Researcher: The target is a Xanthomonas immunity protein 35 domain-containing protein: MDDILKSLRADVDNQESDDGYFSLGFLIDQERAGLPYNIGLCRDEIEDPGCLYIEADDQIHGFATRRARYAFNGNVLAIELLDDHVFHWTGSKVVKIIVPEGQAQQVAACVASMFSGIGG

The starting binder is a nanobody: EVQLVESGGRLVRTGGSLRLSCAASGRTRSLHRMGWFRQAPGKEREVVAAIKLILSIPWHADFVKGRFTISRDNAKNTVYLQMNSLKPEDTAVYYCAAPGPNRADIADARYWGQGTQVTVSS

Computed backbone of the complex, before any changes:
Amino acid sequence: MDDILKSLRADVDNQESDDGYFSLGFLIDQERAGLPYNIGLCRDEIEDPGCLYIEADDQIHGFATRRARYAFNGNVLAIELLDDHVFHWTGSKVVKIIVPEGQAQQVAACVASMFSGIGG
Amino acid sequence: EVQLVESGGRLVRTGGSLRLSCAASGRTRSLHRMGWFRQAPGKEREVVAAIKLILSIPWHADFVKGRFTISRDNAKNTVYLQMNSLKPEDTAVYYCAAPGPNRADIADARYWGQGTQVTVSS
Repeated sequence: MDDILKSLRADVDNQESDDGYFSLGFLIDQERAGLPYNIGLCRDEIEDPGCLYIEADDQIHGFATRRARYAFNGNVLAIELLDDHVFHWTGSKVVKIIVPEGQAQQVAACVASMFSGIGG
Repeated sequence: EVQLVESGGRLVRTGGSLRLSCAASGRTRSLHRMGWFRQAPGKEREVVAAIKLILSIPWHADFVKGRFTISRDNAKNTVYLQMNSLKPEDTAVYYCAAPGPNRADIADARYWGQGTQVTVSS
């Protein structure tokens, strides 16, 4: 099955004011049933170094991880969980997100920083 | 550090409306969720509403759905609680709160305001 989600809008914070804080938010196009409405990622190197927080929809699906990796090809971001967490709507460890075309560079720079030192 | 300051609590009539504000200062960018709790005399503190600051996604407890609305003003680092159709049982001290960056659950809030009194009269 095609696990690719289309993002209508990304919110990006690539350490613009304070050192060590990164966040990405994706509003997901509801092209079909069973998709999350939004996916958020953040990392705060001051409060919890080396830790990435991921949440889709609401806080009951949120989790923190120190083991994840990404690939970014063209405008498609893939995120892979390397611990025992899964994405709640598929039970998969991988999600692919089509980033809005005008935001690809901004997202790419942020994920490179956000995932630094995380992964296997 | 983050400081949270509530305002707007006052006496209102049953059926009335009130808007609470919570101003955040300090390292506010590291917050990813803010919310409102309330505590009536002799009762446990309870979560009223929360907002995920990434994408500004609101959540409301069932007992206030349709009556209360949480929102934010990004430019002012301020979160609001619009309270409509107020009932005497809404009388409580209302607290603004926020968890730390890697704590998702608003119930595990790390930062707290001093509270603002809301009193709903018959």

Where do they meet?

Modeller: All structures and binding effects here come from computation rather than measurement, and numbering is sequential along each chain. The target's strands offer a packing surface at S23, G25, F26, C42 and Y53, among acidic residues such as D13, D44, E47 and E55. Binder R27, R29, R33 and K52 pair with those acids, CDR2 residues I54 and L55 rest on the strands, and CDR3 reaches target E47, D48, Y53 and Q59.

Researcher: Binder R33 forms a salt bridge with target E55 and touches Q59, while binder I54 lies against target S23 and C42. Is R33L+I54D beneficial, detrimental or neutral?

Modeller: Detrimental, by prediction, with no reliable pose to inspect. Leucine cannot keep the salt bridge, and aspartate brings charge to a packing position near many acids. Either could be responsible. The starting design remains the incumbent, our best so far.

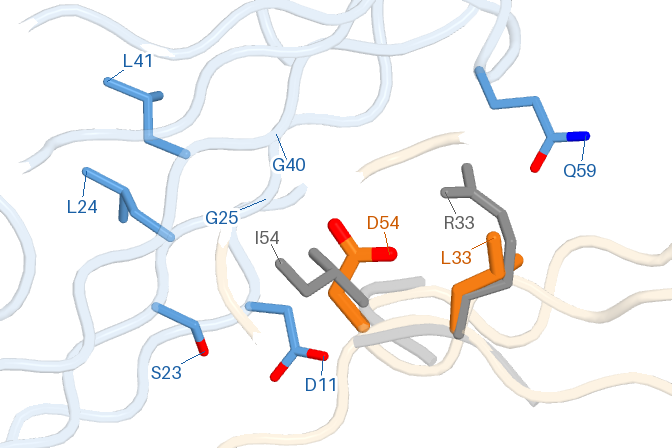
R33L+I54D is shown near target S23, G25 and Q59, with old side chains gray, new ones orange and target residues blue. Here and below, any dashes link polar atoms that lie close in one sampled model; a bond that most other predictions lack is treated as absent in the text.

Researcher: S30 in CDR1 grazes target Y21 and D44, and P101 in CDR3 rests on target E47. Is S30G+P101I tolerated without loss of affinity?

Modeller: Yes, and predicted affinity even improves, so both substitutions carry forward. Binder G30 stays marginal, while I101 covers target C42, D44 and E47. Binder L55 gains a backbone hydrogen bond to target D11 but leaves N38. The broader packing at 101 may explain the gain, though this step doesn't separate the substitutions.

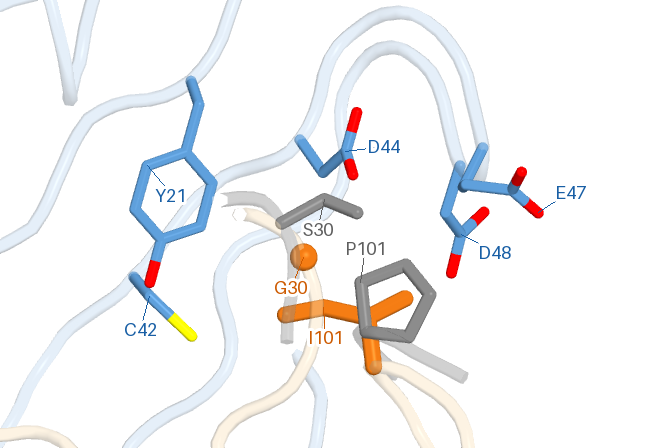
S30G+P101I is shown with target Y21, C42, D44 and E47.

Researcher: Binder G30 only brushes target Y21 and D44. Should G30E bind worse than the incumbent?

Modeller: Yes, it is expected to bind worse. Its placement is uncertain, but target D44 and E47 would plausibly repel a glutamate.

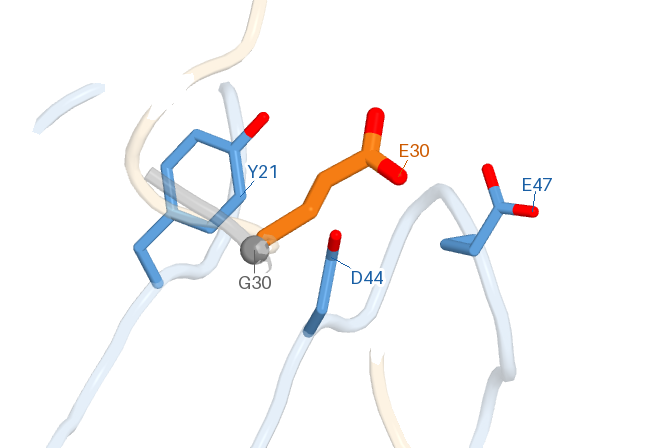
G30E is shown beside target Y21, D44 and E47.

Researcher: Binder L55 sits against target D11, G25 and F26, with that backbone bond to D11. Which label fits L55R: beneficial, detrimental or neutral?

Modeller: Detrimental, with a large predicted loss. No dependable pose emerges; I infer that a long, charged side chain fits poorly where leucine lies close against the strands.

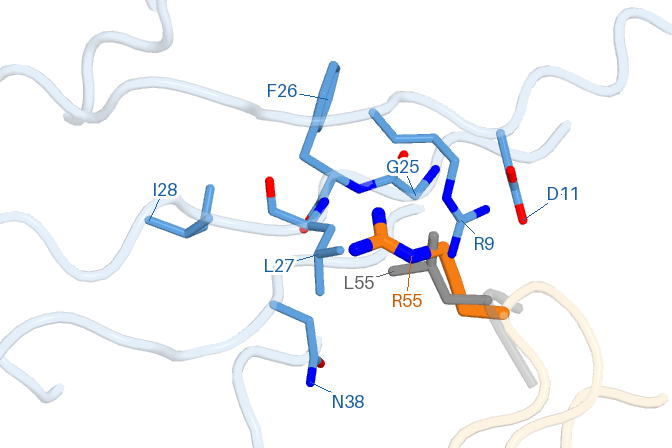
L55R is laid onto the earlier design's pose, near target R9, D11, G25 and F26.

Researcher: Binder R27 forms salt bridges with target D44 and E47 and leans on I46. Is R27S tolerated without losing affinity?

Modeller: No, predicted affinity falls. The geometry is unresolved, but serine is short and uncharged, so it probably forfeits the attraction to that acidic patch.

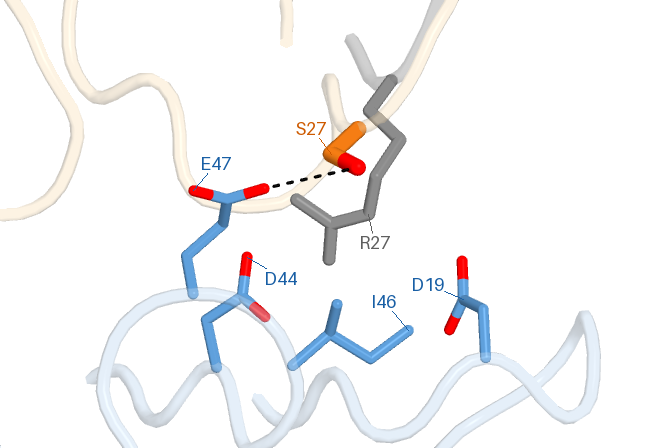
R27S is shown with target D19, D44, I46 and E47.

Researcher: The incumbent keeps those R27 bridges, and its I106 makes a backbone hydrogen bond to target Q59. Should R27N+I106D bind worse?

Modeller: Yes, modelled binding is weaker. Binder N27 just grazes target I46, and binder D106 has no lasting contact. Binder A104 also leaves target Y53, and binder D105 loses its hydrogen bond to target Q59. Removing a positive charge and adding a negative one could both hurt against this acidic surface.

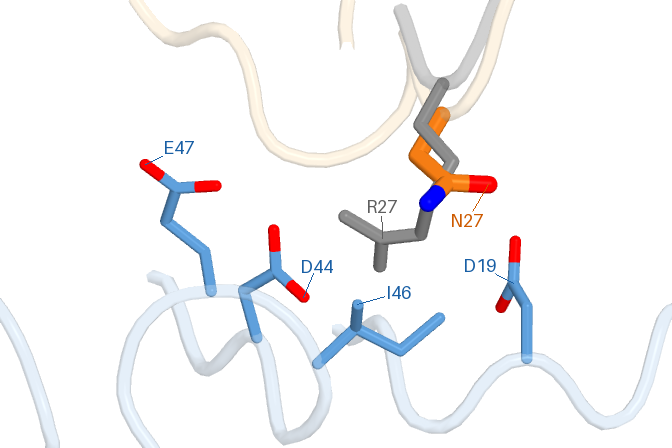
R27N is shown near target D19, D44, I46 and E47.

Researcher: Binder I101 covers target C42, D44 and E47. Would you call I101V beneficial, detrimental or neutral?

Modeller: Neutral in the prediction. Valine keeps target D44 and E47 but misses C42, while binder R27 gains a hydrogen bond to the target's D19 backbone. A smaller branched side chain seems sufficient, though the incumbent retains I101.

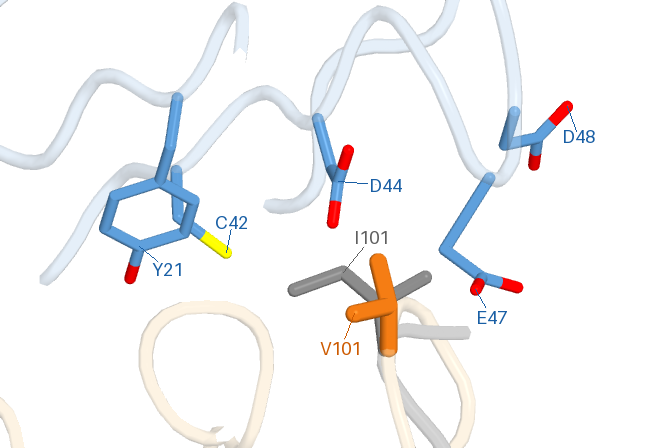
I101V is shown against target C42, D44 and E47.

Researcher: Binder R27 pairs with target D44 and E47, and H32 in CDR1 touches target Y53. Is R27M+H32F tolerated without loss of affinity?

Modeller: Yes, with computed affinity about unchanged. Binder M27 makes no stable contact, but F32 spreads across target C42, Y53 and E55. Binder I54 and L55 also reach target L24 and L27, respectively. Extra packing may offset the lost bridges, but no step tests H32F alone. Neither substitution carries forward.

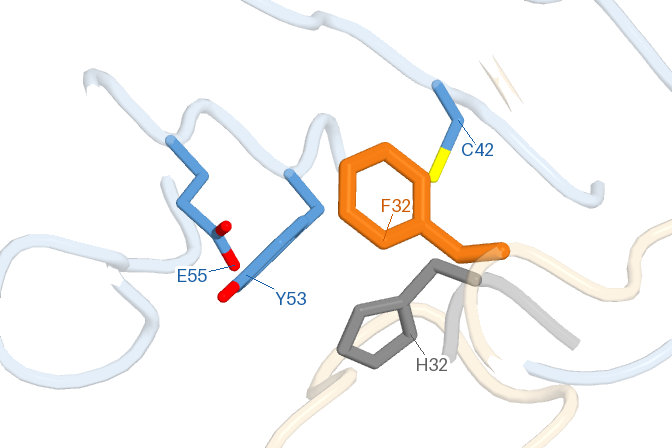
H32F is shown with target C42, Y53 and E55.

Researcher: D105 in CDR3 hydrogen-bonds to Q59, on a target helix. Should D105E bind worse than the incumbent?

Modeller: No, it is predicted to bind about as well. Glutamate rests against target Q59 without the hydrogen bond, suggesting that bond contributes little. The binder keeps D105.

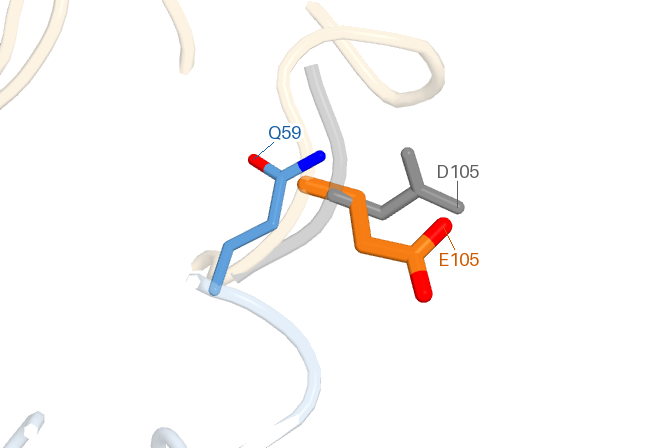
D105E is shown beside target Q59.

Researcher: Back at binder L55, which lies on target D11, G25 and F26, is L55I beneficial, detrimental or neutral?

Modeller: Detrimental, as modelled, and without a trustworthy pose. Isoleucine is similarly hydrophobic but branches nearer the backbone. Taken with L55R, this suggests the site needs leucine's shape as well as its nonpolar character.

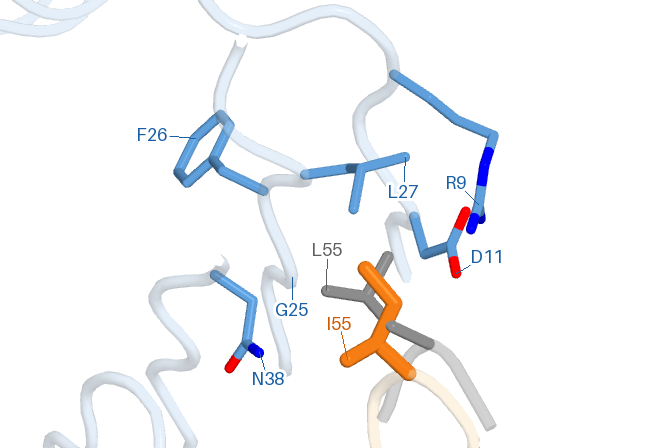
L55I is shown among target D11, G25, F26 and N38.

Researcher: N102 in CDR3 touches and hydrogen-bonds to target D48. Can the binder take N102P without losing affinity?

Modeller: Yes, predicted affinity rises, making this the incumbent. Proline settles against target C42, D44 and Y53. Binder R103 gains a salt bridge with target D48 and contact with Y53, and binder R27 bonds to the target's D19 backbone. Binder A104 loses its packing and D105 its hydrogen bond. Proline's rigid ring may hold the loop in a better-fitting shape.

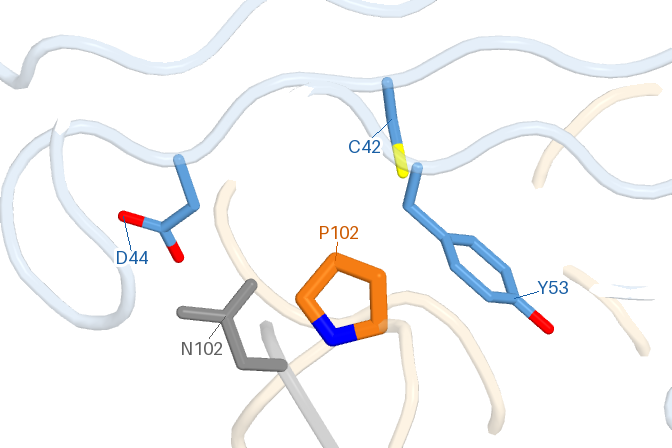
N102P is shown near target C42, D44 and Y53, with the old binder laid onto the new pose.

Researcher: M34 in CDR1 has no persistent contact with the target. Should M34V bind worse?

Modeller: No, it is expected to bind better, and V34 joins the incumbent. Valine makes no lasting contact either, so the contacts don't explain this. It might alter the packing that supports the loop.

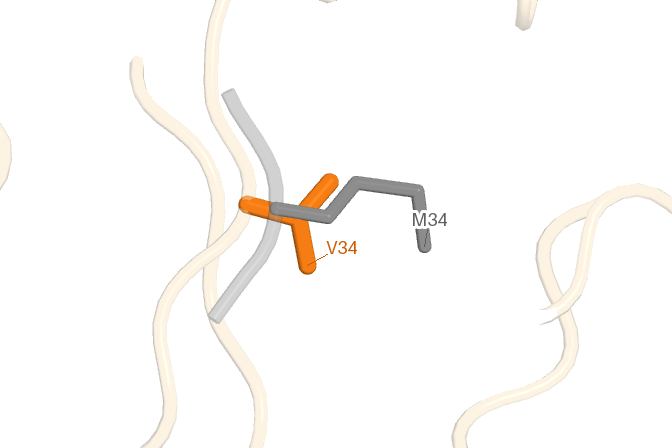
M34V is shown with no target residue near enough to draw.

Researcher: Binder P102 rests on target C42, D44 and Y53. Choose a label for P102G: beneficial, detrimental or neutral.

Modeller: Detrimental, according to the prediction. Glycine only skims target Y53. Binder R103 loses target D48 and Y53, and binder I57 leaves target N38, although binder R29 and H32 gain hydrogen bonds. Glycine probably gives up both the ring's packing and its stiffness, so proline stays.

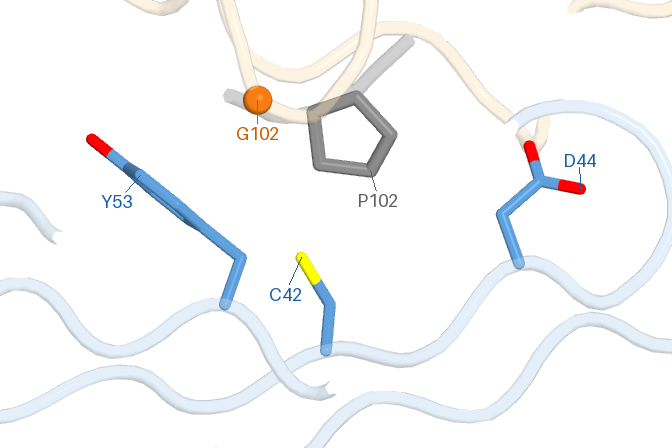
P102G is shown with target C42, D44 and Y53.

Researcher: In the current incumbent, D105 touches target Q59 and again hydrogen-bonds to it. Is D105K tolerated without loss of affinity?

Modeller: Yes, modelled affinity is about the same. Lysine still touches target Q59. Binder R33 loses a hydrogen bond to that residue and binder P102 leaves target D44, but binder R103 is no longer near the like-charged target R66. These shifts may cancel, and charge at 105 appears to matter little. The incumbent stands.

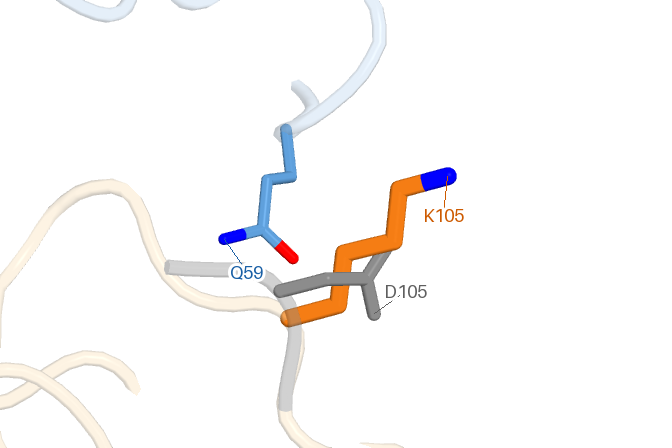
D105K is shown next to target Q59.

Researcher: L53 in CDR2 scarcely reaches target D11, and P99 in CDR3 has no stable target contact. Should L53M+P99A bind worse than the incumbent?

Modeller: No, predicted binding is better, and both are kept. Neither new residue engages the target more than before. Elsewhere, binder R29 gains packing on target Y21 and a hydrogen bond to its backbone, binder I101 trades target E47 for C42, and binder R33 leaves target Q59. The benefit may come from loop adjustments, and can't be assigned to either substitution.

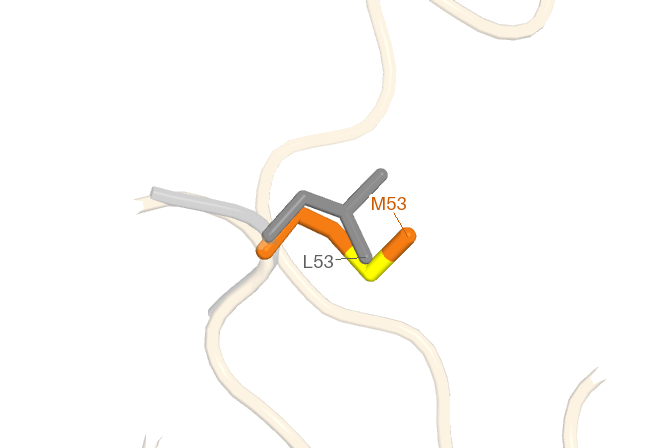
L53M is shown with no target residue close enough to appear.

Researcher: Which design is best overall?

Modeller: The one carrying S30G+M34V+L53M+P99A+I101 in place of proline, together with N102P. It is predicted to bind far better than the start, with a confidently modelled interface: EVQLVESGGRLVRTGGSLRLSCAASGRTRGLHRVGWFRQAPGKEREVVAAIKMILSIPWHADFVKGRFTISRDNAKNTVYLQMNSLKPEDTAVYYCAAAGIPRADIADARYWGQGTQVTVSS

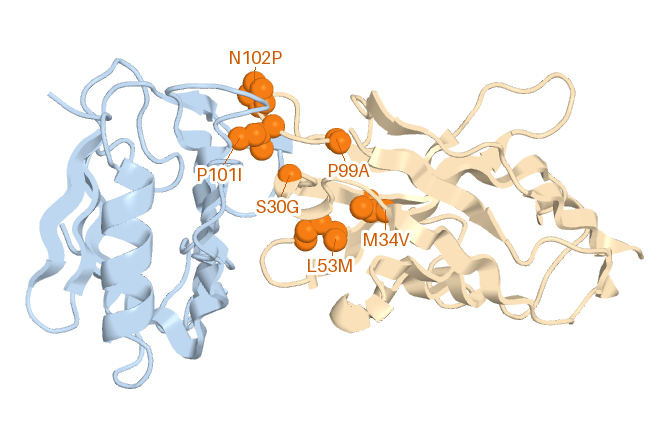
The whole final complex shows the target in pale blue and the binder in pale orange, with side chains that differ from the start as orange spheres.

Researcher: What does this target want from a binder?

Modeller: The predictions favor positive side chains facing its acids. In the best design, binder R27 pairs with target D19 and D44, binder R29 with target D13 and D19, binder R33 and K52 with target E55, and binder R110 with target E47.

They also favor nonpolar packing on the strands: binder I54 on target S23 and C42, leucine specifically at binder 55 on target G25 and F26, and isoleucine or valine at binder 101. Proline is preferred at binder 102, where it ends up against target D48. The binder's V34 and its M53 and A99 pair seem to help indirectly, while position 105 accepts either charge.

In the binder, the predictions argue against glutamate at 30, arginine or isoleucine at 55, glycine at 102, and dropping R27 without compensation. Aspartate at 54 or 106 is also suspect, though each appears only alongside the loss of an arginine.